A binder for this site on a bacterial DM2 domain-containing protein has to cover exposed aromatic and methionine side chains while accommodating the lysines, arginines, serines and acidic residues among them. Burying nonpolar surface is generally favorable, but polar groups that lose their water need new partners.

Target sequence: MPTKSDTKPKAAAKPKAAPKAKDGTKVDGLHRPLQPSPELAAVVGDTPLSRSDVVSKLWEHIKANDLQNPADKREILADEKLEKVFGKPKVTMFEMNKLISPHLK

Starting sequence of the 92-residue helical minibinder: QKAIEEFIDSQLFEVYEGKEMMKKQLKDDSPETKELKRMAGRVVGKIHEVIDNIGEEVSDKDIKELIRLFKQAARVFKMARRLYIFMKRLNQ

Co-folded model of the target and the binder:
């Protein structure tokens, strides 16, 4: 049931048969592949990846290995691989984002 | 600075959970799904760019931009959830 005045979702209303399906509008540093360091590559792979993809792969690794503190899911308990990247055994989300920057060139 | 970083912490958690939920819910290749995924990637990328450029302390300029971007991300995830509900009916 819609909870707003848009009683008829316009999902089909504006399909615009050929929008810019290609993402050519984002060609700068947001999508530029960056080379992971050897330490980071152990987690995300050694192929160049955008910063957003690196973070997504990190999150997948964290979830797959249950690396979140069960008492505070915003805290990451580094495994052996991540500790080499972070330099410390526990990090916050903000710290994680800051600590991976030197590992991407 | 600690309180600001904890706020950013909580918002980043919401962003990552939201992006994961979006990927779990919207698995089709419709133009609407592709557009929402593209919008999410752009906003998350901008959030990371702002954080990467933060020096030793989060400036007023940095936090204002992050708040704007966090709100944008929340809006994209809300649209994705609405599209998911529209495309699928729940039994319960």
């Amino acid at each position: 049931m819609p909870t707003k005045s848009d009683t008829k979702p316009k999902a089909a209303a504006k399909p615009k048969a050929a929008p810019k399906a290609k993402d050519g509008t984002k060609v700068d540093g947001l999508h530029r592949p960056l080379q992971p360091s050897p330490e980071l590559a152990a987690v995300v792979g050694d192929t160049p990846l955008s910063r957003s993809d690196v973070v997504s792969k990190l999150w997948e690794h964290i979830k797959a290995n249950d690396l979140q503190n069960p008492a505070d899911k915003r805290e990451i308990l580094a495994d052996e691989k991540l500790e080499k990247v972070f330099g410390k055994p526990k990090v916050t989300m903000f710290e994680m984002n800051k600590l991976i920057s030197p590992h991407l060139k | 600075q600690k309180a600001i970083e904890e706020f950013i912490d909580s918002q980043l958690f919401e962003v990552y959970e939201g992006k994961e939920m979006m990927k779990k819910q919207l698995k089709d290749d419709s133009p609407e799904t592709k557009e929402l995924k593209r919008m999410a990637g752009r906003v998350v990328g901008k959030i990371h760019e702002v954080i990467d450029n933060i020096g030793e302390e989060v400036s007023d300029k940095d936090i204002k931009e992050l708040i704007r971007l966090f709100k944008q991300a929340a809006r994209v995830f809300k649209m994705a959830r609405r599209l998911y509900i529209f495309m699928k009916r729940l039994n319960q």

Each step makes one mutation in the binder and compares the variant with the reference, the best design up to that point. All structures and binding outcomes are computational predictions, not measurements.

## Step 1: H48→N

Binder H48, on helix 2, rests against target R51 and V55. The predicted interaction of the H48→N variant keeps the strength of the reference. Asparagine gives up that packing and hydrogen-bonds to target N97, so the loss and the gain may cancel. H48 stays.

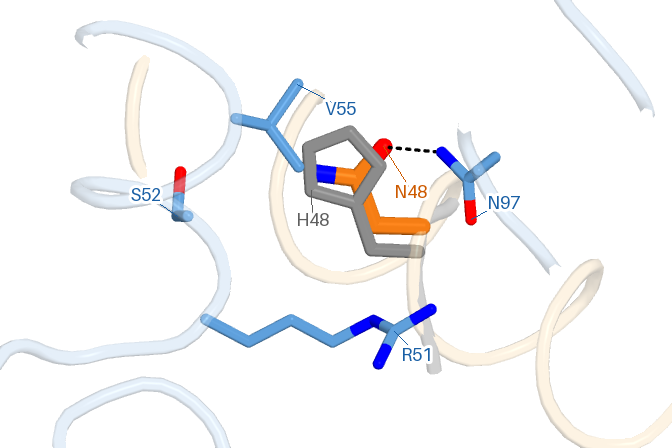
H48→N near target R51, S52, V55 and N97, with the old side chain gray, the new one orange and target residues blue. In every panel, a dashed line is a polar contact in that particular model; a bond that most other predictions lack is treated as absent in the text.

## Step 2: V44→N

Binder V44, on helix 2, only grazes target S52. Set against the reference, the V44→N variant is predicted to be a weaker binder, and valine is retained. Asparagine finds no lasting partner. Although the backbone of binder G55 gains a hydrogen bond to target K98, binder F13 loses its packing with target W59, and binder Y16 with target V55 and M93. Valine may therefore help to position the aromatic residues of helix 1.

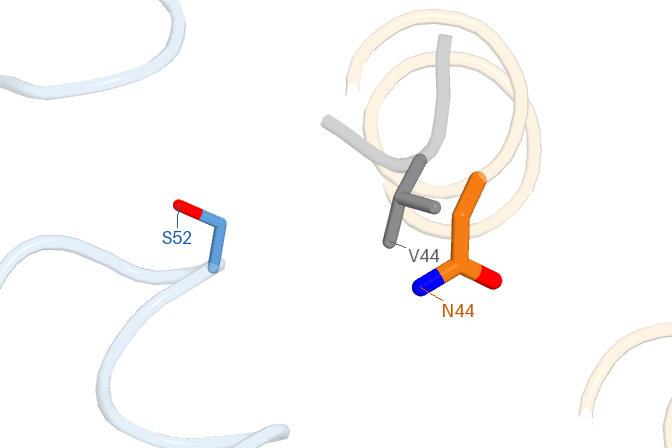
V44→N beside target S52.

## Step 3: K23→M

On helix 1, binder K23 forms a salt bridge with target E60. For this binder, K23→M is modelled as binding-neutral. Methionine has no persistent contact with the target, which suggests that the ion pair adds little, as is common for charges exposed to water. The reference is unchanged.

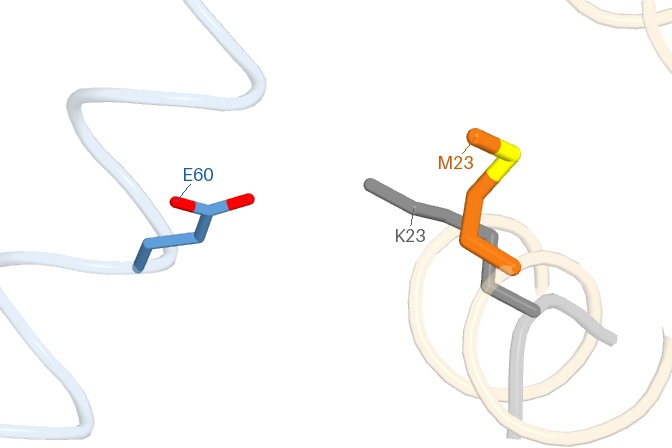
K23→M with target E60.

## Step 4: R42→E

Binder R42, on helix 2, has marginal contact with target L30. With R42→E, the computed interaction remains about as strong as that of the reference. Glutamate is similarly peripheral to L30, so charge at this position appears to matter little. R42 is kept.

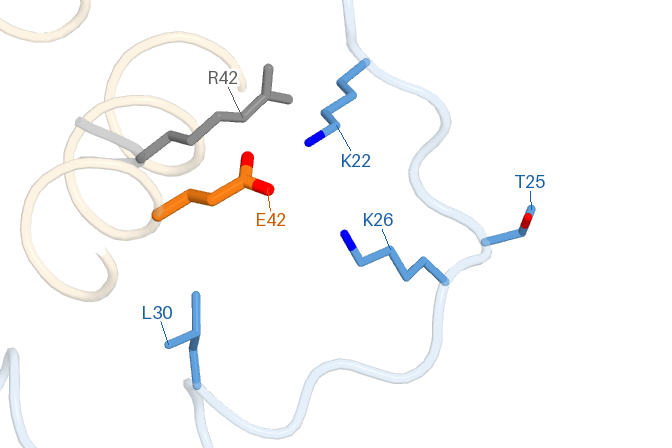
R42→E with target K22, T25, K26 and L30.

## Step 5: I54→G

Binder I54, in the loop after helix 2, lies against target F94 and hydrogen-bonds through its backbone to target K98. The I54→G variant is predicted to be an equivalent binder and is not adopted. The backbone bond survives removal of the side chain. Binder V58 now meets target F94, binder D52 packs against target R51, and the backbone of binder G55 bonds to target K98, which together may offset the lost isoleucine.

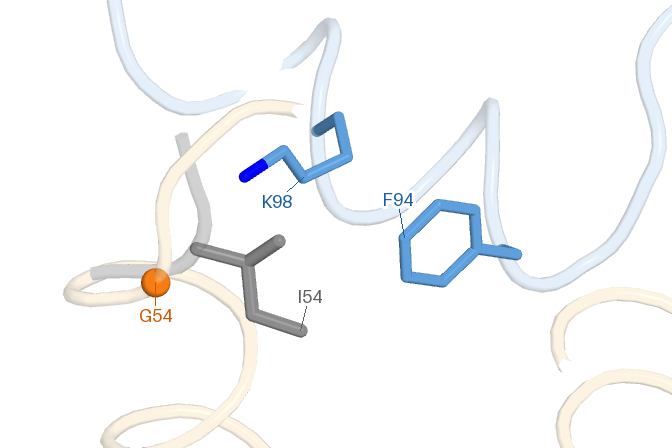
I54→G beside target F94 and K98.

## Step 6: R82→D

Binder R82 sits on helix 3 without a stable target contact. R82→D is expected to neither help nor hinder binding. Aspartate does not engage the target either, which probably explains why the charge reversal is tolerated. Arginine remains.

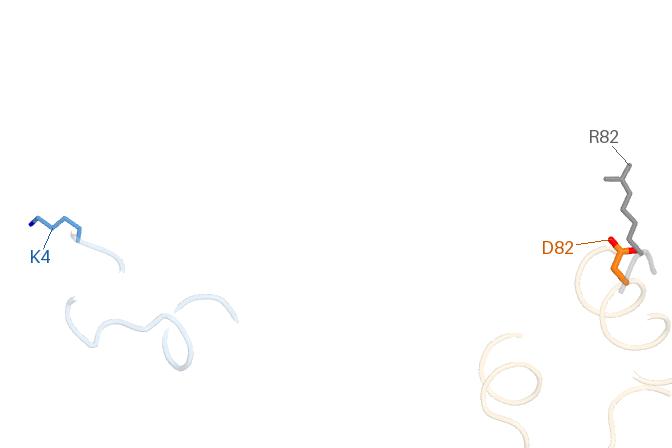
R82→D shown with target K4.

## Step 7: F86→Y

Binder F86, also on helix 3, has no regular partner on the target. The modelled interaction of the F86→Y variant matches the reference in strength, and F86 stays. Tyrosine also lacks a partner. Elsewhere, binder D9 loses its hydrogen bond to the backbone of target M93, at no evident cost.

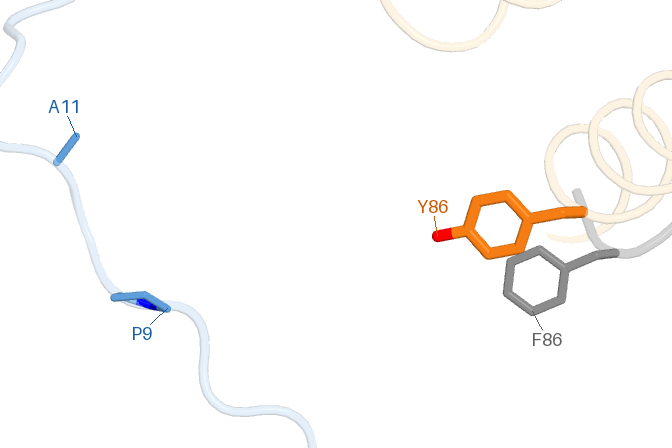
F86→Y shown with target P9 and A11.

## Step 8: K19→R

Binder K19, on helix 1, hydrogen-bonds to target S52 and S56. Set against the reference, the K19→R variant is a stronger predicted binder, and it becomes the new reference. Arginine lies along target S52, bonds to both its side chain and its backbone, and forms a salt bridge with target D53. Binder K23 takes over the bond to target S56. The longer reach and multiple donors of the guanidinium group probably let it serve this polar patch more fully than lysine does.

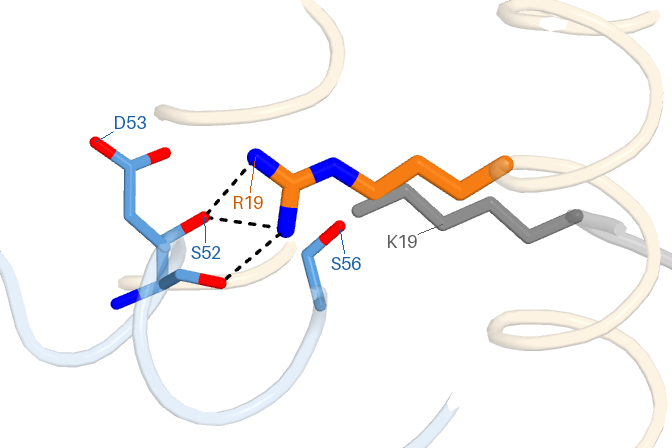
K19→R with target S52, D53 and S56.

## Step 9: M79→Q

Binder M79, on helix 3, makes no sustained contact with the target. M79→Q is computed to be binding-neutral and is not carried forward. Glutamine makes none either, consistent with helix 3 lying outside the binding face.

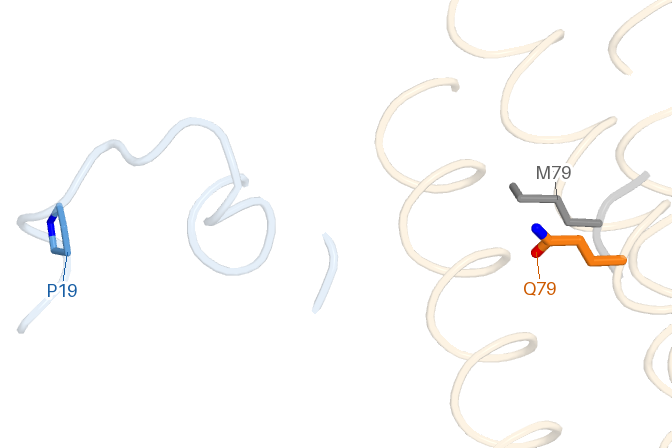
M79→Q shown with target P19.

## Step 10: E5→L

Near the start of helix 1, binder E5 lies against target F94. The predicted interaction of the E5→L variant gains strength over the reference, and L5 is carried forward with R19. Leucine contacts the same ring, while binder F13 gains packing with target M93 and the backbone of binder D52 bonds to target K98. A nonpolar side chain likely suits F94 because it can cover the ring without drawing a carboxylate out of water.

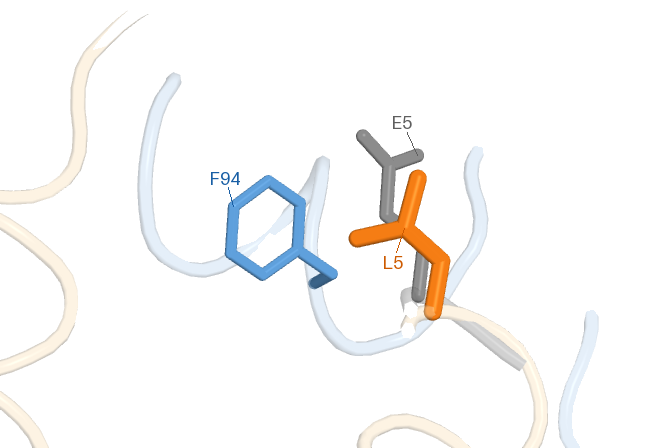
E5→L beside target F94.

## Step 11: I8→V

Binder I8, one helical turn further along, also contacts target F94. The I8→V variant is modelled as binding the target about as well as the reference. The shorter valine only brushes the ring, and the backbone of binder G41 gains a hydrogen bond to target S52. Either that bond compensates or the extra carbon of isoleucine contributes little. I8 is retained.

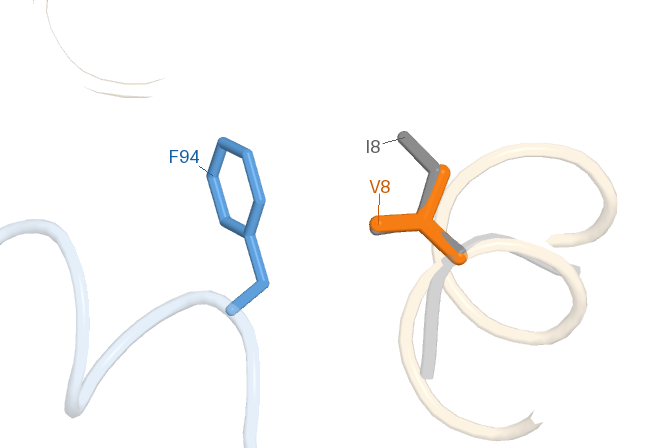
I8→V beside target F94, with the old binder laid onto the new pose.

## Step 12: D9→Y

Binder D9, on helix 1, sits against target R74 and M93 and hydrogen-bonds to the backbone of target F94. For this binder, D9→Y is predicted to hinder binding severely, so D9 stays. The variant cannot be placed reliably on the target, leaving its contacts unknown. Plausibly, the bulky ring neither fits the space nor replaces the carboxylate as an acceptor for the backbone amide.

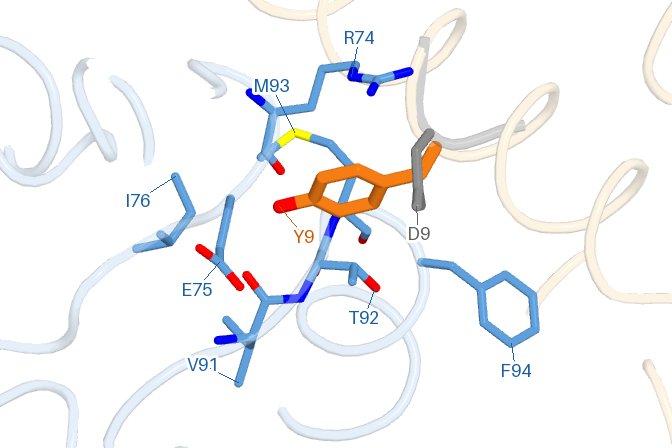
D9→Y laid onto the earlier design's pose, with target R74, E75, I76, V91, T92, M93 and F94.

## Step 13: R19→S

Binder R19 packs and hydrogen-bonds with target S52 and pairs with target D53. With R19→S, the computed interaction loses strength against the reference, and arginine is kept. Serine holds no lasting target contact, and binder E20 loses its packing with target K63. Taken with the lysine result, this suggests that polarity alone is insufficient here and that the side chain must be long enough to reach its partners.

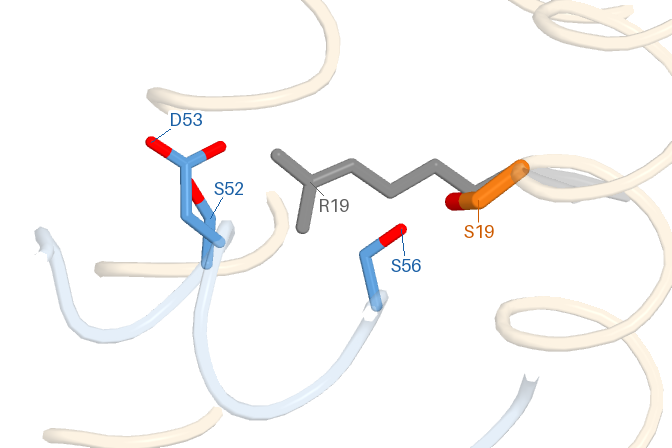
R19→S with target S52, D53 and S56.

## Step 14: D9→I

This mutation puts isoleucine in place of binder D9, which contacts target R74, M93 and the F94 backbone. Set against the reference, the D9→I variant is predicted to be a far weaker binder and is dropped. No dependable bound arrangement emerges. Isoleucine is much smaller than tyrosine, so loss of the short hydrogen-bond acceptor is a likelier shared cause than bulk alone, although poor fit may contribute to both.

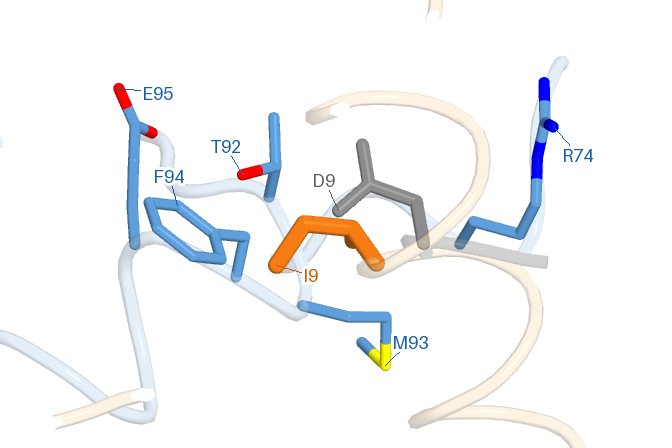
D9→I laid onto the earlier design's pose, with target R74, T92, M93, F94 and E95.

## Step 15: E20→Y

Binder E20, on helix 1, rests against target W59 and K63 and forms a salt bridge with the latter. E20→Y is predicted to help binding, and Y20 joins L5 and R19 in the reference. Tyrosine spreads across target W59, E60 and K63. The salt bridge goes, as does the bond from binder R19 to the side chain of target S52. Broader packing over the indole and the neighboring aliphatic stems probably outweighs these losses, and removing a negative charge near target E60 may also help.

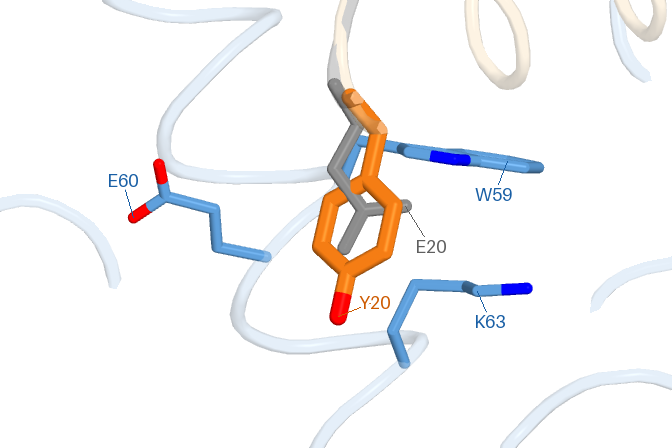
E20→Y with target W59, E60 and K63.

## Step 16: E6→Y

Binder E6, on helix 1, makes only glancing contact with target R74. The modelled interaction of the E6→Y variant keeps the strength of the reference. Tyrosine packs against R74, and a backbone hydrogen bond forms with the same residue. The contacts do not explain why these additions bring no gain. E6 stays.

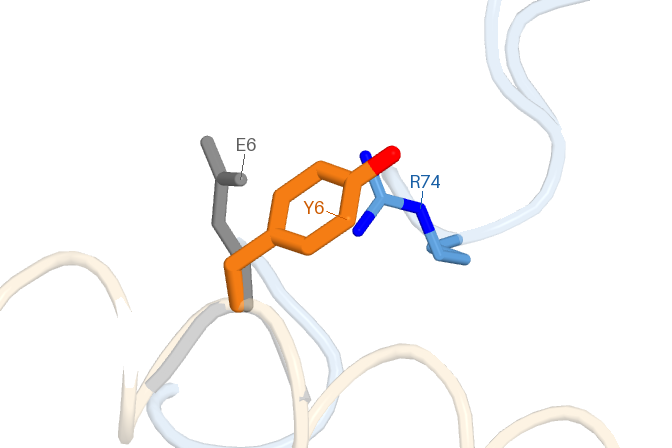
E6→Y beside target R74.

## Step 17: E6→I

The same binder glutamate, at the fringe of target R74, is now replaced by isoleucine. The E6→I variant is expected to be an equivalent binder and is not adopted. Isoleucine likewise just skims R74. With acidic, aromatic and aliphatic residues faring alike, position 6 appears permissive.

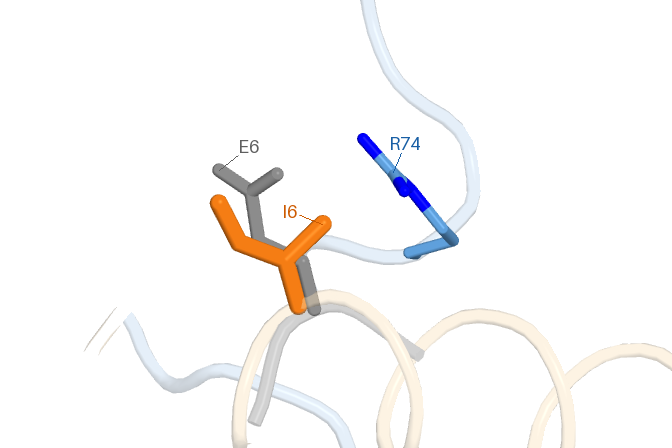
E6→I beside target R74.

## Step 18: E49→L

Binder E49, on helix 2, leans on L30 in a target loop. For this binder, E49→L is predicted to be binding-neutral, and E49 is retained. Leucine covers target G29 as well as L30. Binder R19 regains its side-chain bond to target S52 and binder I51 packs against target N97, but binder E17 loses a hydrogen bond to target W59. These changes may balance, or the loop may offer little reward for added nonpolar contact.

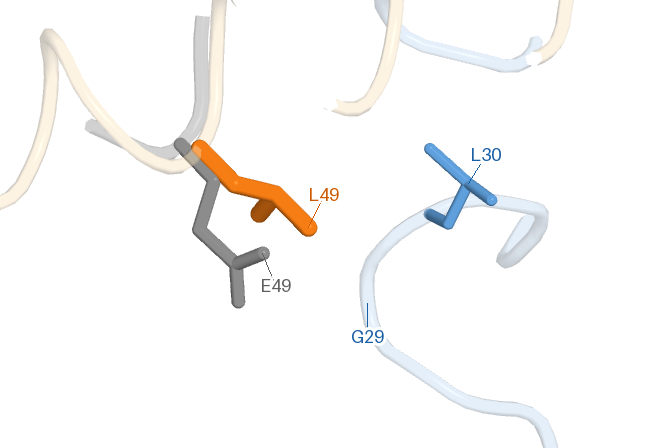
E49→L with target G29 and L30.

## Step 19: G41→L

Binder G41, on helix 2, scarcely reaches target S52. The computed interaction of the G41→L variant is about as strong as that of the reference. Leucine extends to target H31 and binder K23 pairs with target E60, while binder V44 loses the packing it has with target S52 in the current reference. The added side chain seems to redistribute contacts without net benefit, and glycine stays.

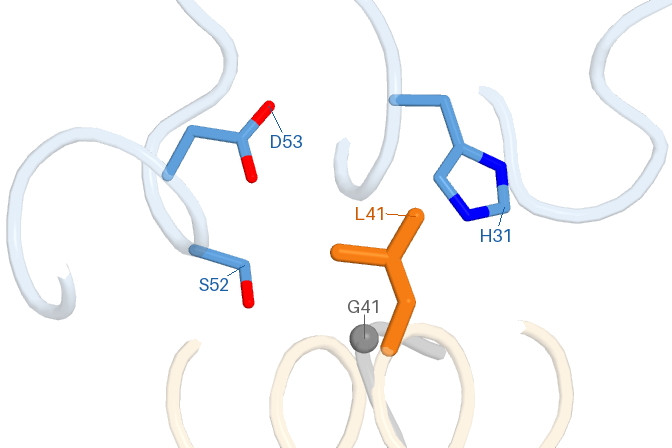
G41→L with target H31, S52 and D53.

## The final design and what the target favors

The best design carries E5→L/K19→R/E20→Y and is predicted to bind far more strongly than the starting design.

Final sequence: QKAILEFIDSQLFEVYEGRYMMKKQLKDDSPETKELKRMAGRVVGKIHEVIDNIGEEVSDKDIKELIRLFKQAARVFKMARRLYIFMKRLNQ

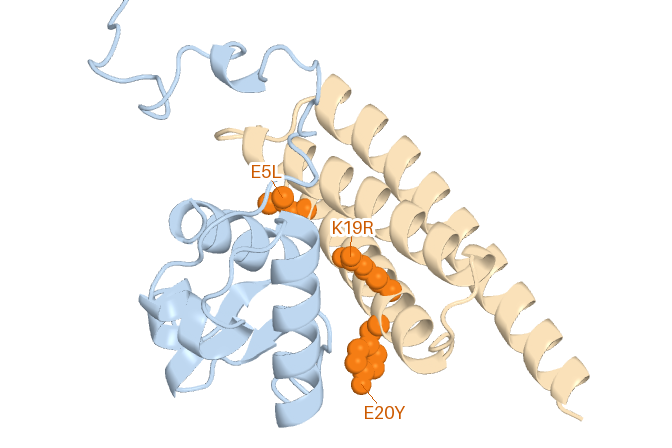
The final complex, with the target pale blue, the binder pale orange and the side chains from E5→L/K19→R/E20→Y as orange spheres.

The predictions favor an interface led by helix 1, with each side chain matched to its local surface. Position 5 prefers nonpolar leucine to glutamate against target F94. Position 9 calls for aspartate, a short acceptor for the backbone of that same target residue. Position 19 does best with the long, cationic arginine at target S52 and D53, and position 20 with an aromatic ring across target W59, E60 and K63.

Between these positions, binder L12, F13 and Y16 together cover target V55, W59, M93 and M96. On helix 2, binder I51 meets target F94 and K98, and binder D52 engages target R51, K98 and S101. None of these binder residues is varied, so their importance is inferred from the modelled structure alone. Valine is favored over asparagine at position 44, possibly as support for the aromatic contacts.

The predictions argue most strongly against replacing D9 with a larger aromatic or aliphatic residue, and also against shortening R19 or making position 44 polar. The substitutions tried singly at binder positions 6, 8, 23, 41, 42, 48, 49 and 54 and on helix 3 leave predicted binding about the same, even where they add contacts. What the predictions reward is suitable chemistry facing target F94, the S52 and D53 patch, and the surface around W59.